# Fitting a two-helix binder to a Panacea domain protein

A tryptophan on a long helix is the landmark of this site on the antitoxin SocA-like Panacea domain-containing protein of Corynebacterium lowii. Both helices of a 64-residue minibinder start out against it.

Target: MDRRVSAVDVAAYIEGMVSLDEGGAMKIQKLTYYAQAWSLAWRGIPLFDDEVQAWRDGPVVPNLYRENKYKRVNGKLAAASRDLSDVQKAVVEAVVDFYGDFSAQELSDRTHKEEPWQRARRGLKQEERGREVITVKEMRNFYMKQALMEERRSVPSAPSETLSSADVAKVEEVGRQQAKKWAATLEWLKDK

Starting binder: MTEEEEEKLSKMMDAYLESKKVYIEVKEFFGNKEKDEEDREISKIASEVYSEIKKELKEFIKSL

Structure prediction before any mutation:
Amino acid sequence: MDRRVSAVDVAAYIEGMVSLDEGGAMKIQKLTYYAQAWSLAWRGIPLFDDEVQAWRDGPVVPNLYRENKYKRVNGKLAAASRDLSDVQKAVVEAVVDFYGDFSAQELSDRTHKEEPWQRARRGLKQEERGREVITVKEMRNFYMKQALMEERRSVPSAPSETLSSADVAKVEEVGRQQAKKWAATLEWLKDK
Amino acid sequence: MTEEEEEKLSKMMDAYLESKKVYIEVKEFFGNKEKDEEDREISKIASEVYSEIKKELKEFIKSL
């Protein structure tokens, strides 16, 4: 169900979808960051397990930075090894649809104004280098708030959600169990 | 935001995502089928729970 891919796999998919010019490495980093962030906001599931850090010029995936800088073959990311699932592609496509026409600098400037980067950089001046981790929790919390509270045109639109073939085969059995579990969750919420 | 508020937010977001997942699963399984009243009641409950949790989460976020 939830095939975990790498940040390099995501970046390779993005690279085929966007026009890259000067600053392409930074643009790919930011688009890969946003793909992770919005996957967390919409689905609660990260696309990849690679760490994200708050560098001076915005969020960076260090493993992707290393692969992009040192391990390209014929201009392509050599370590990309897995195809994304249809659901994962839909997430990336929605992110690129919204952000893909911004320049690398525009994307960097946007991330500087957002809590995940700012919180990881607390105590540093903009010019100072830092490598603090932007956690999955920080990304989910901020971008889910944006998805719920902001006007539709100011955030990416979530893709239409569908179940995989495997998920559909199991839903009949799970549906009744989920309804019962849900009743318990509802009681928990009433106690708040 | 206090640590207590952060923990509550995280739990509410988990509940929201779970309710959304259940709603989508139920909708895909039952919503396009000519099924009995029980199936429709399950689908209705899932929809109402998802809607109520979303509302509560948004209200909590506004209160912060």
């Amino acid at each position: 169900m939830d095939r975990r891919v790498s940040a390099v796999d995501v970046a390779a998919y993005i690279e085929g979808m966007v026009s890259l010019d000067e600053g392409g490495a930074m643009k790919i980093q930011k688009l890969t960051y946003y793909a992770q962030a919005w996957s967390l906001a919409w689905r609660g599931i990260p696309l990849f397990d690679d760490e994200v850090q708050a560098w001076r010029d915005g969020p960076v995936v260090p493993n992707l930075y290393r692969e992009n800088k040192y391990k390209r073959v014929n201009g392509k990311l050599a370590a990309a090894s897995r195809d994304l699932s249809d659901v994962q592609k839909a997430v990336v496509e929605a992110v690129v649809d919204f952000y893909g026409d911004f320049s690398a600098q525009e994307l960097s400037d946007r991330t500087h104004k957002e809590e995940p980067w700012q919180r990881a950089r607390r105590g540093l001046k903009q010019e100072e280098r830092g490598r603090e981790v932007i956690t999955v929790k920080e990304m989910r919390n901020f971008y889910m708030k944006q998805a719920l509270m902001e006007e539709r045109r100011s955030v990416p639109s979530a893709p239409s959600e569908t179940l995989s073939s495997a998920d559909v085969a199991k839903v009949e059995e799970v549906g009744r169990q989920q309804a019962k579990k849900w009743a318990a969750t509802l009681e928990w919420l009433k106690d708040k | 935001m206090t640590e207590e508020e952060e923990e509550k937010l995280s739990k509410m977001m988990d509940a929201y995502l779970e309710s959304k997942k259940v709603y989508i699963e139920v909708k895909e399984f039952f919503g396009n089928k000519e099924k009995d009243e029980e199936d429709r009641e399950i689908s209705k409950i899932a929809s109402e729970v998802y809607s109520e949790i979303k509302k509560e989460l948004k209200e909590f976020i506004k209160s912060l």

All structures, and all judgments of whether binding rises, falls or holds, are computed rather than measured. Each variant makes replacements in the parent, the best binder so far, which stays unless bettered.

## The target's charged edges

Problem: How does I42H stack up against the parent?

Solution: Behind it in predicted binding. Histidine, like isoleucine, rests against target Arg176, but binder Glu38 loses its salt bridge to that arginine and binder Lys11 leaves target Trp188. The polar ring may unsettle the fit.

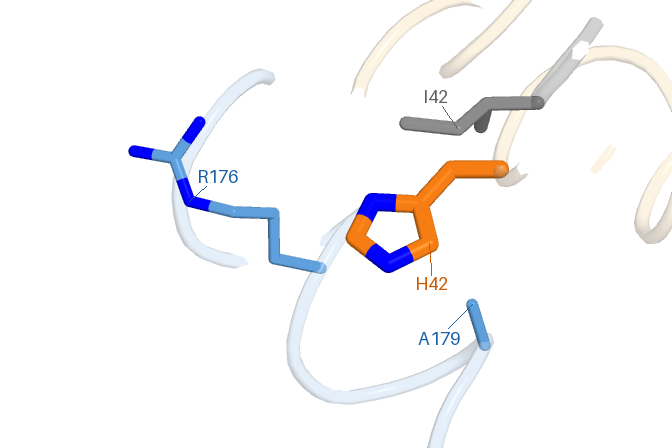
I42H beside target Arg176 and Ala179, with the old side chain gray, the new orange and the target blue. Throughout, dashed lines are the polar contacts of just the one model drawn; the text goes by what most predictions agree on, which may be fewer bonds.

Problem: Is I24L an upgrade?

Solution: No, it is a predicted sideways move. Both isomers lie against target Glu161, though binder Lys20 loses its salt bridge there.

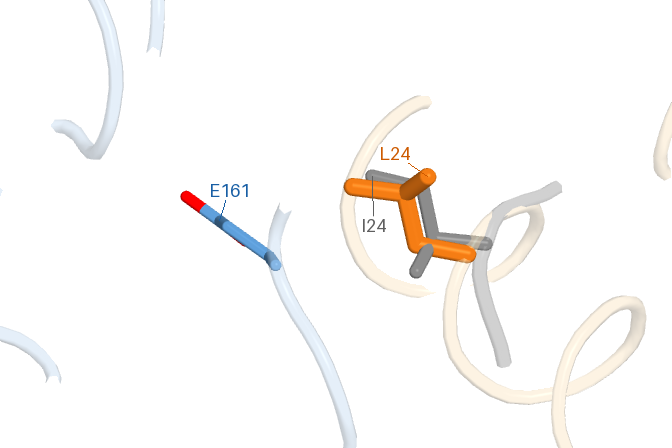
I24L beside target Glu161.

Problem: Should we worry about M1E?

Solution: No, modelled binding barely changes. Neither residue keeps hold of the target. Binder Met13 gains target Arg140, and the Lys20 bridge again disappears, suggesting it matters little.

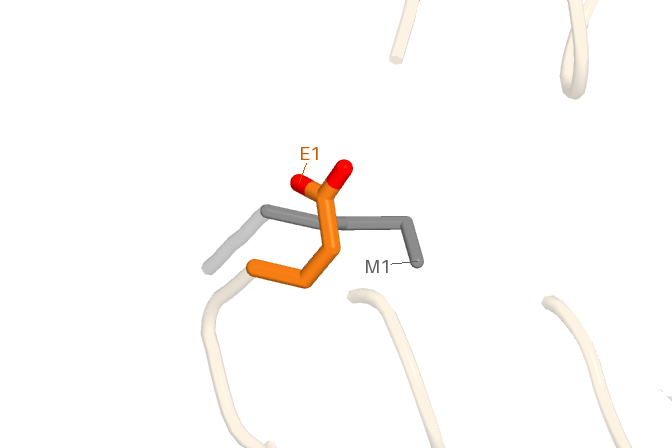
M1E, with no target residue near enough to draw.

## Along the helical faces

Problem: How does M13A with V22F, F29L and I45L compare?

Solution: It is predicted to bind better and becomes the parent. Ala13 keeps target Met144 but releases Asn141. Phe22 trades target Gln178 and Trp182 for Gly175, whose missing side chain plausibly leaves room for a ring. Leu29 keeps target Val171 and swaps Glu172 for the more hydrophobic Val168, while Leu45 newly reaches target Ala179.

Binder Ser10 also exchanges its hydrogen bond to target Arg140 for a backbone one and adds another to Asn141. No single replacement can claim the gain.

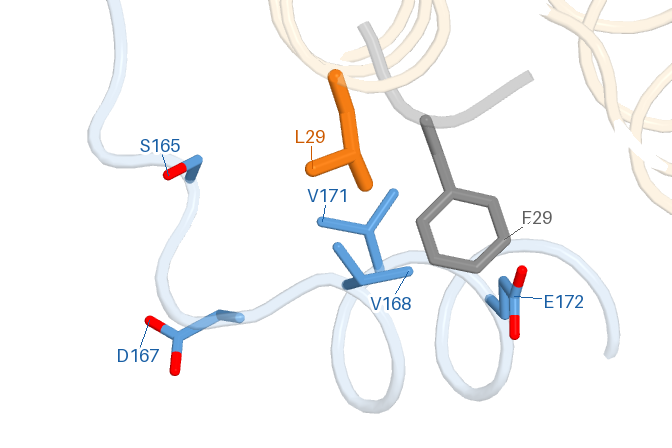
F29L amid target Ser165, Asp167, Val168, Val171 and Glu172.

Problem: Is S10A an improvement?

Solution: No, it is a large predicted downgrade. Serine's hydrogen bonds to target Arg140 and Asn141 vanish, and alanine only grazes Lys137 and Arg140. The hydroxyl probably helps seat this end of the helix.

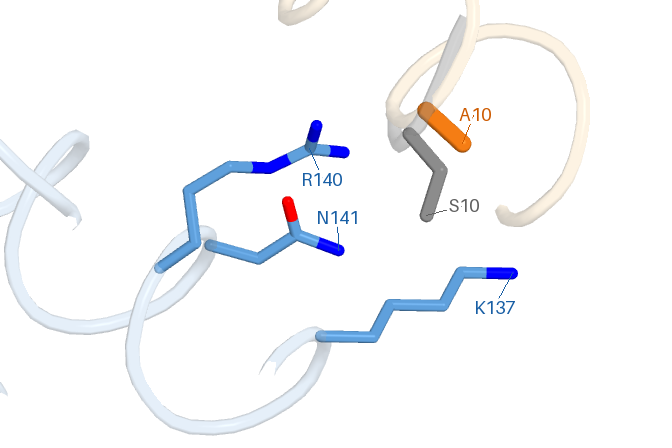
S10A near target Lys137, Arg140 and Asn141.

Problem: Might L9N, E52P, L57M and I61Q together wreck binding?

Solution: Yes, it is expected to worsen sharply, and the binder cannot be placed reliably. In the parent, Leu9, Leu57 and Ile61 cover the target's Asn141 to Met149 stretch, and Glu52 touches target Leu186. Lost hydrophobic packing or a helix-breaking proline could be responsible.

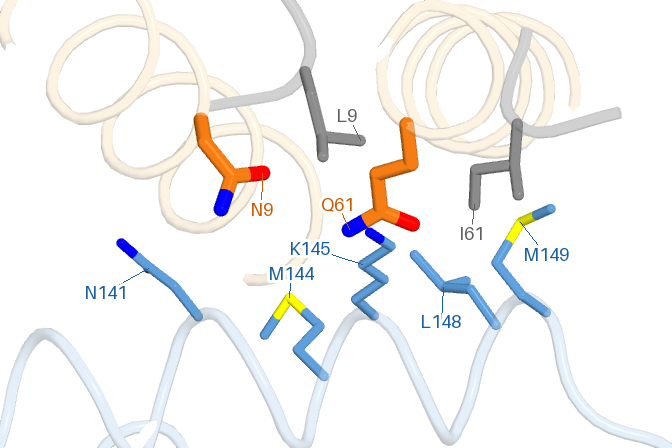
I61Q and L9N with target Asn141, Met144, Lys145, Leu148 and Met149.

Problem: Where does I42T with L57Y stand?

Solution: Far behind the parent, by prediction. Threonine loses isoleucine's contact with target Glu172, while tyrosine keeps leucine's partners, target Met144 and Leu148. Lost packing or crowding by the ring might explain it.

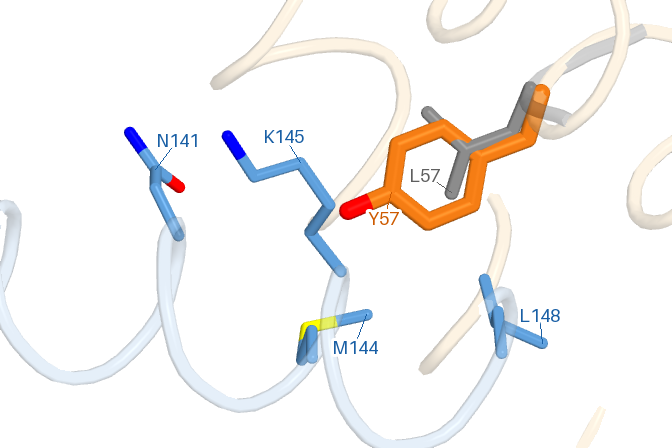
L57Y beside target Asn141, Met144, Lys145 and Leu148.

Problem: Is M1E an upgrade on this newer parent?

Solution: No, predicted binding holds level. The first residue again makes no lasting contact.

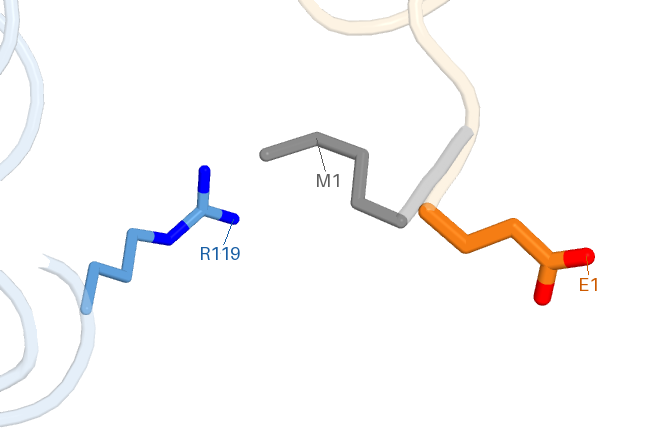
M1E near target Arg119.

Problem: Is there cause for concern in A13S, K20E, E25D and I42M together?

Solution: Yes, computed binding falls steeply. Glu20 loses lysine's hydrogen bond to the backbone of target Trp42, since a carboxylate cannot donate one. Ser13 stays on target Met144, Asp25 shifts from target Leu163 to Ala166, and Met42 adds target Val171 to Glu172. Binder Glu6 also loses its bridge to target Arg119. The charge reversal is a suspect, but is not tested alone.

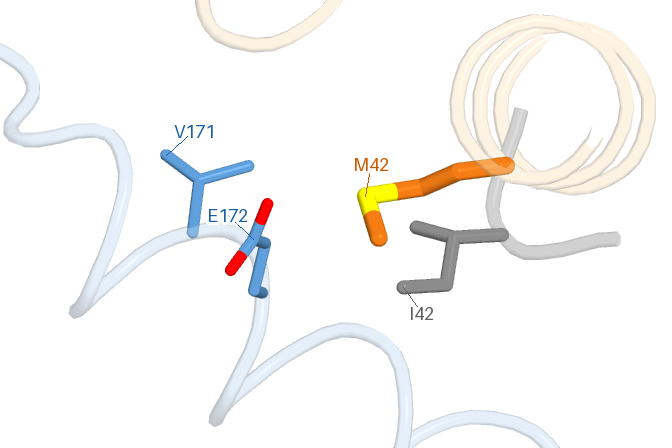
I42M beside target Val171 and Glu172.

## The basic patch and the hydrophobic surfaces

Problem: How do S10D, D39N, E52F and I53V together stack up?

Solution: Behind the parent in modelled binding. Asp10 bridges to target Lys137 and keeps Asn141, but loses the Arg140 bond. Asn39 removes a negative charge near target Glu172. Phe52 adds target Leu189 to Leu186, while the shorter Val53 keeps target Trp182 but loses Leu189. Binder Met12, Leu29 and Glu56 shed contacts too, perhaps outweighing the improved charge pairing.

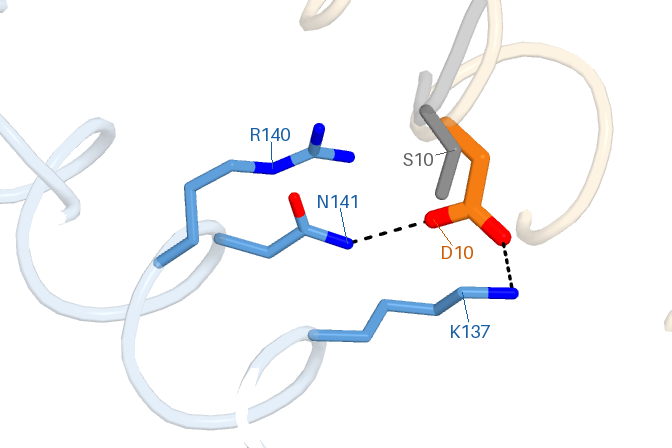
S10D with target Lys137, Arg140 and Asn141.

Problem: Is E6D a step up?

Solution: Yes, it is a predicted upgrade and becomes the parent. Both acids form a salt bridge with target Arg119, so the contacts do not explain the gain. Aspartate's shorter chain may cost less to hold still.

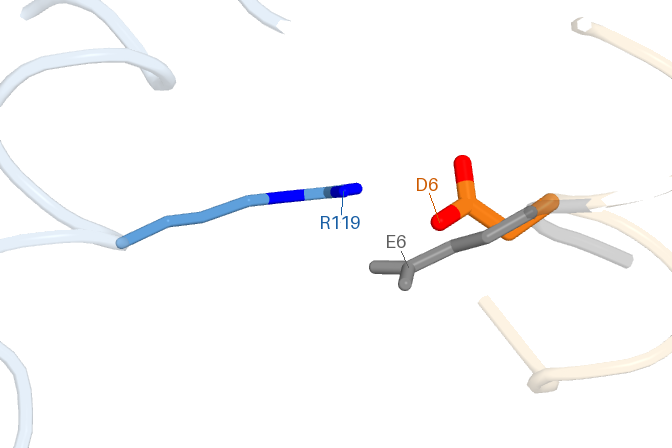
E6D beside target Arg119.

Problem: Could A15M with K58E spoil binding?

Solution: No, it is expected to stay about the same. Where alanine brushed target Thr185, Met15 lies on Trp182, but binder Lys11 and Met12 lose target Trp188. Position 58 touches target Met149 with either charge.

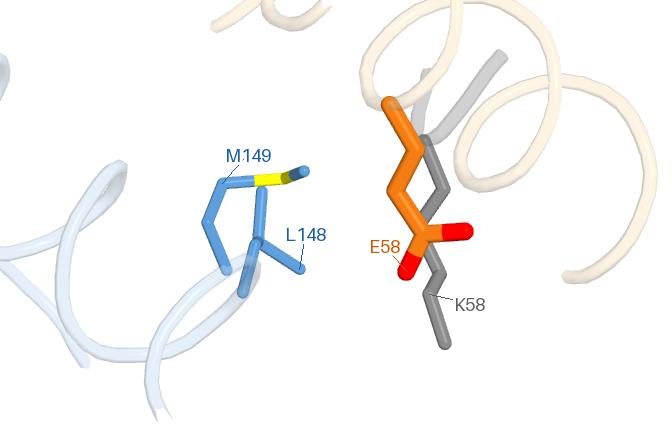
K58E beside target Leu148 and Met149.

Problem: How does F30M with K62R measure up?

Solution: Roughly level, by prediction. Position 30 moves from target Glu172 to Val171, and arginine keeps lysine's contact with target Met149. Both replacements preserve the side chain's general character.

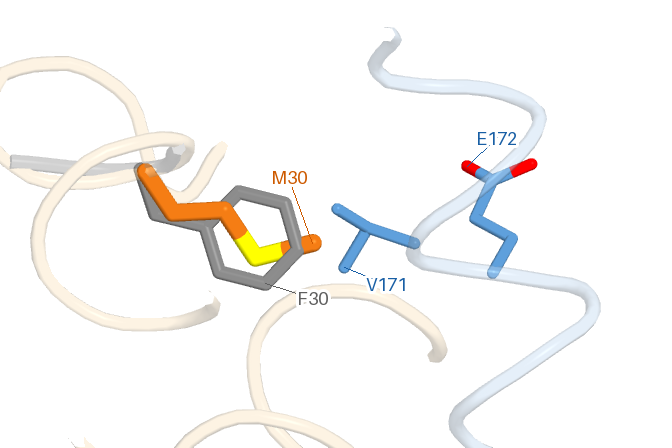
F30M beside target Val171 and Glu172.

## The acidic and polar contacts

Problem: Is S10D alone an upgrade?

Solution: No, it is a predicted downgrade. Aspartate retains serine's hydrogen bonds and adds salt bridges to target Lys137 and Arg140, so the contacts alone suggest the opposite. Stripping water from a carboxylate may cost more than those bridges return.

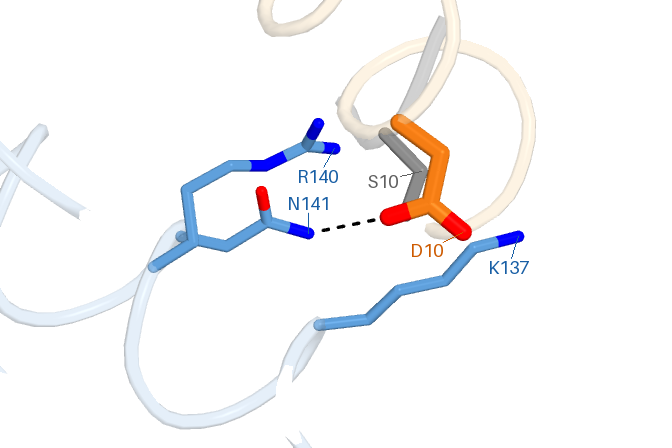
S10D among target Lys137, Arg140 and Asn141.

Problem: Should E18D with E38K worry us?

Solution: No, computed binding is essentially unchanged. Asp18 preserves the bridge to target Lys181 and the contact with Trp182. Lys38 bridges to target Glu172 but faces like-charged Arg176, glutamate's former partner. These effects may offset each other.

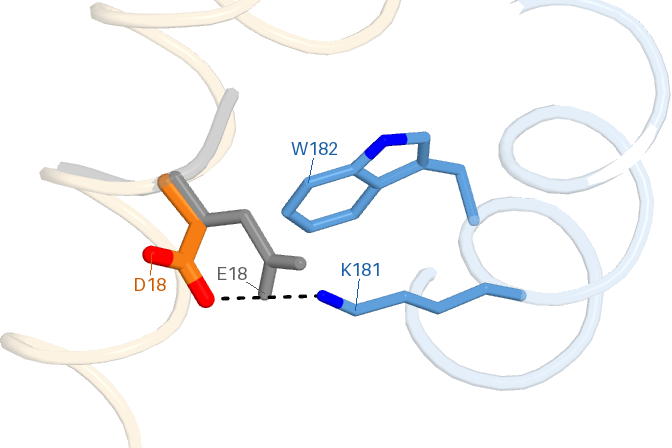
E18D beside target Lys181 and Trp182.

Problem: How does S10T with E28A compare?

Solution: It comes out ahead in predicted binding and becomes the parent. Threonine still touches target Lys137 and hydrogen-bonds to Asn141, though the backbone bond with Arg140 goes. Ala28 keeps glutamate's contact with target Leu163. The added methyl or the removal of a charge beside leucine could help, but the two are not separated.

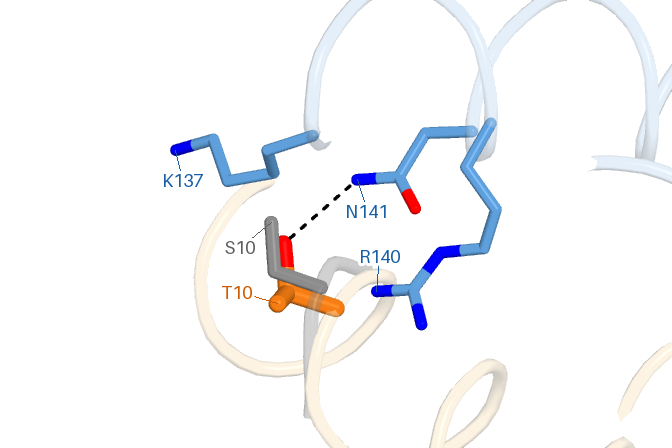
S10T with target Lys137, Arg140 and Asn141.

Problem: Is A13V with I24A an advance?

Solution: No, predicted binding is much worse. Val13 adds target Arg140 to Met144, while binder Leu57 loses Met144. Ala24 only skims target Glu161, where isoleucine sat firmly, and Leu163. Crowding at one position or a gap at the other could be to blame.

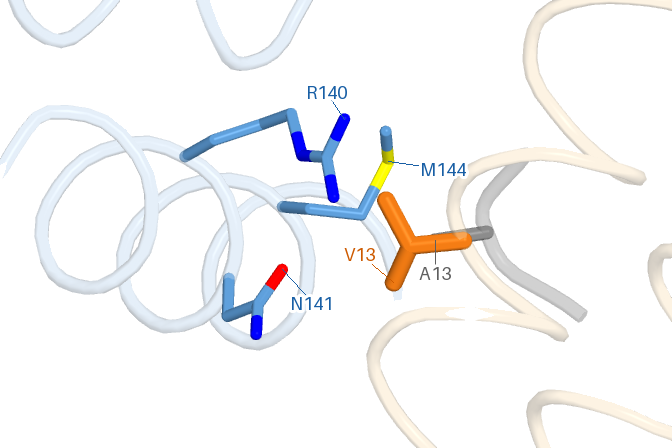
A13V beside target Arg140, Asn141 and Met144.

## The whole interface

The best design carries E6D, S10T, M13A, V22F, E28A, F29L and I45L. It is predicted to bind far better than the starting binder, with a confidently modelled interface.

Final binder: MTEEEDEKLTKMADAYLESKKFYIEVKALFGNKEKDEEDREISKLASEVYSEIKKELKEFIKSL

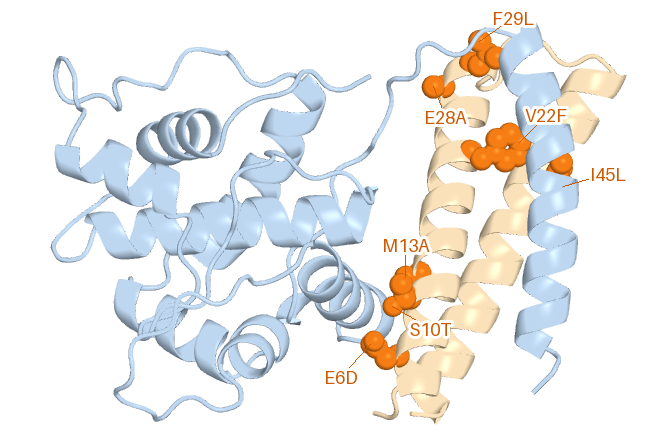
The final complex, with the target pale blue, the binder pale orange and changed side chains as orange spheres.

At the target's basic patch, the predictions favor a small, neutral hydroxyl at binder position 10, bonded to target Asn141. Acids suit the neighboring positions: binder Asp6 ends up paired with target Lys137, and binder Asp14 with target Arg140.

Hydrophobic packing carries much of the rest. Binder Val49 and Ile53 cover target Trp182, while binder Tyr16, Leu57 and Ile61 cover target Met144, Leu148 and Met149 between them. Ala13, Phe22, Leu29 and Leu45 are favored as a group. The predictions also support keeping binder Ile42, a sizeable aliphatic residue at 24, and Lys20 as a donor to the target backbone, though the evidence for Lys20 comes from a combined variant.

They argue against alanine or aspartate at binder position 10 and histidine at 42. More tentatively, they disfavor proline within the second helix and polar replacements on the hydrophobic face.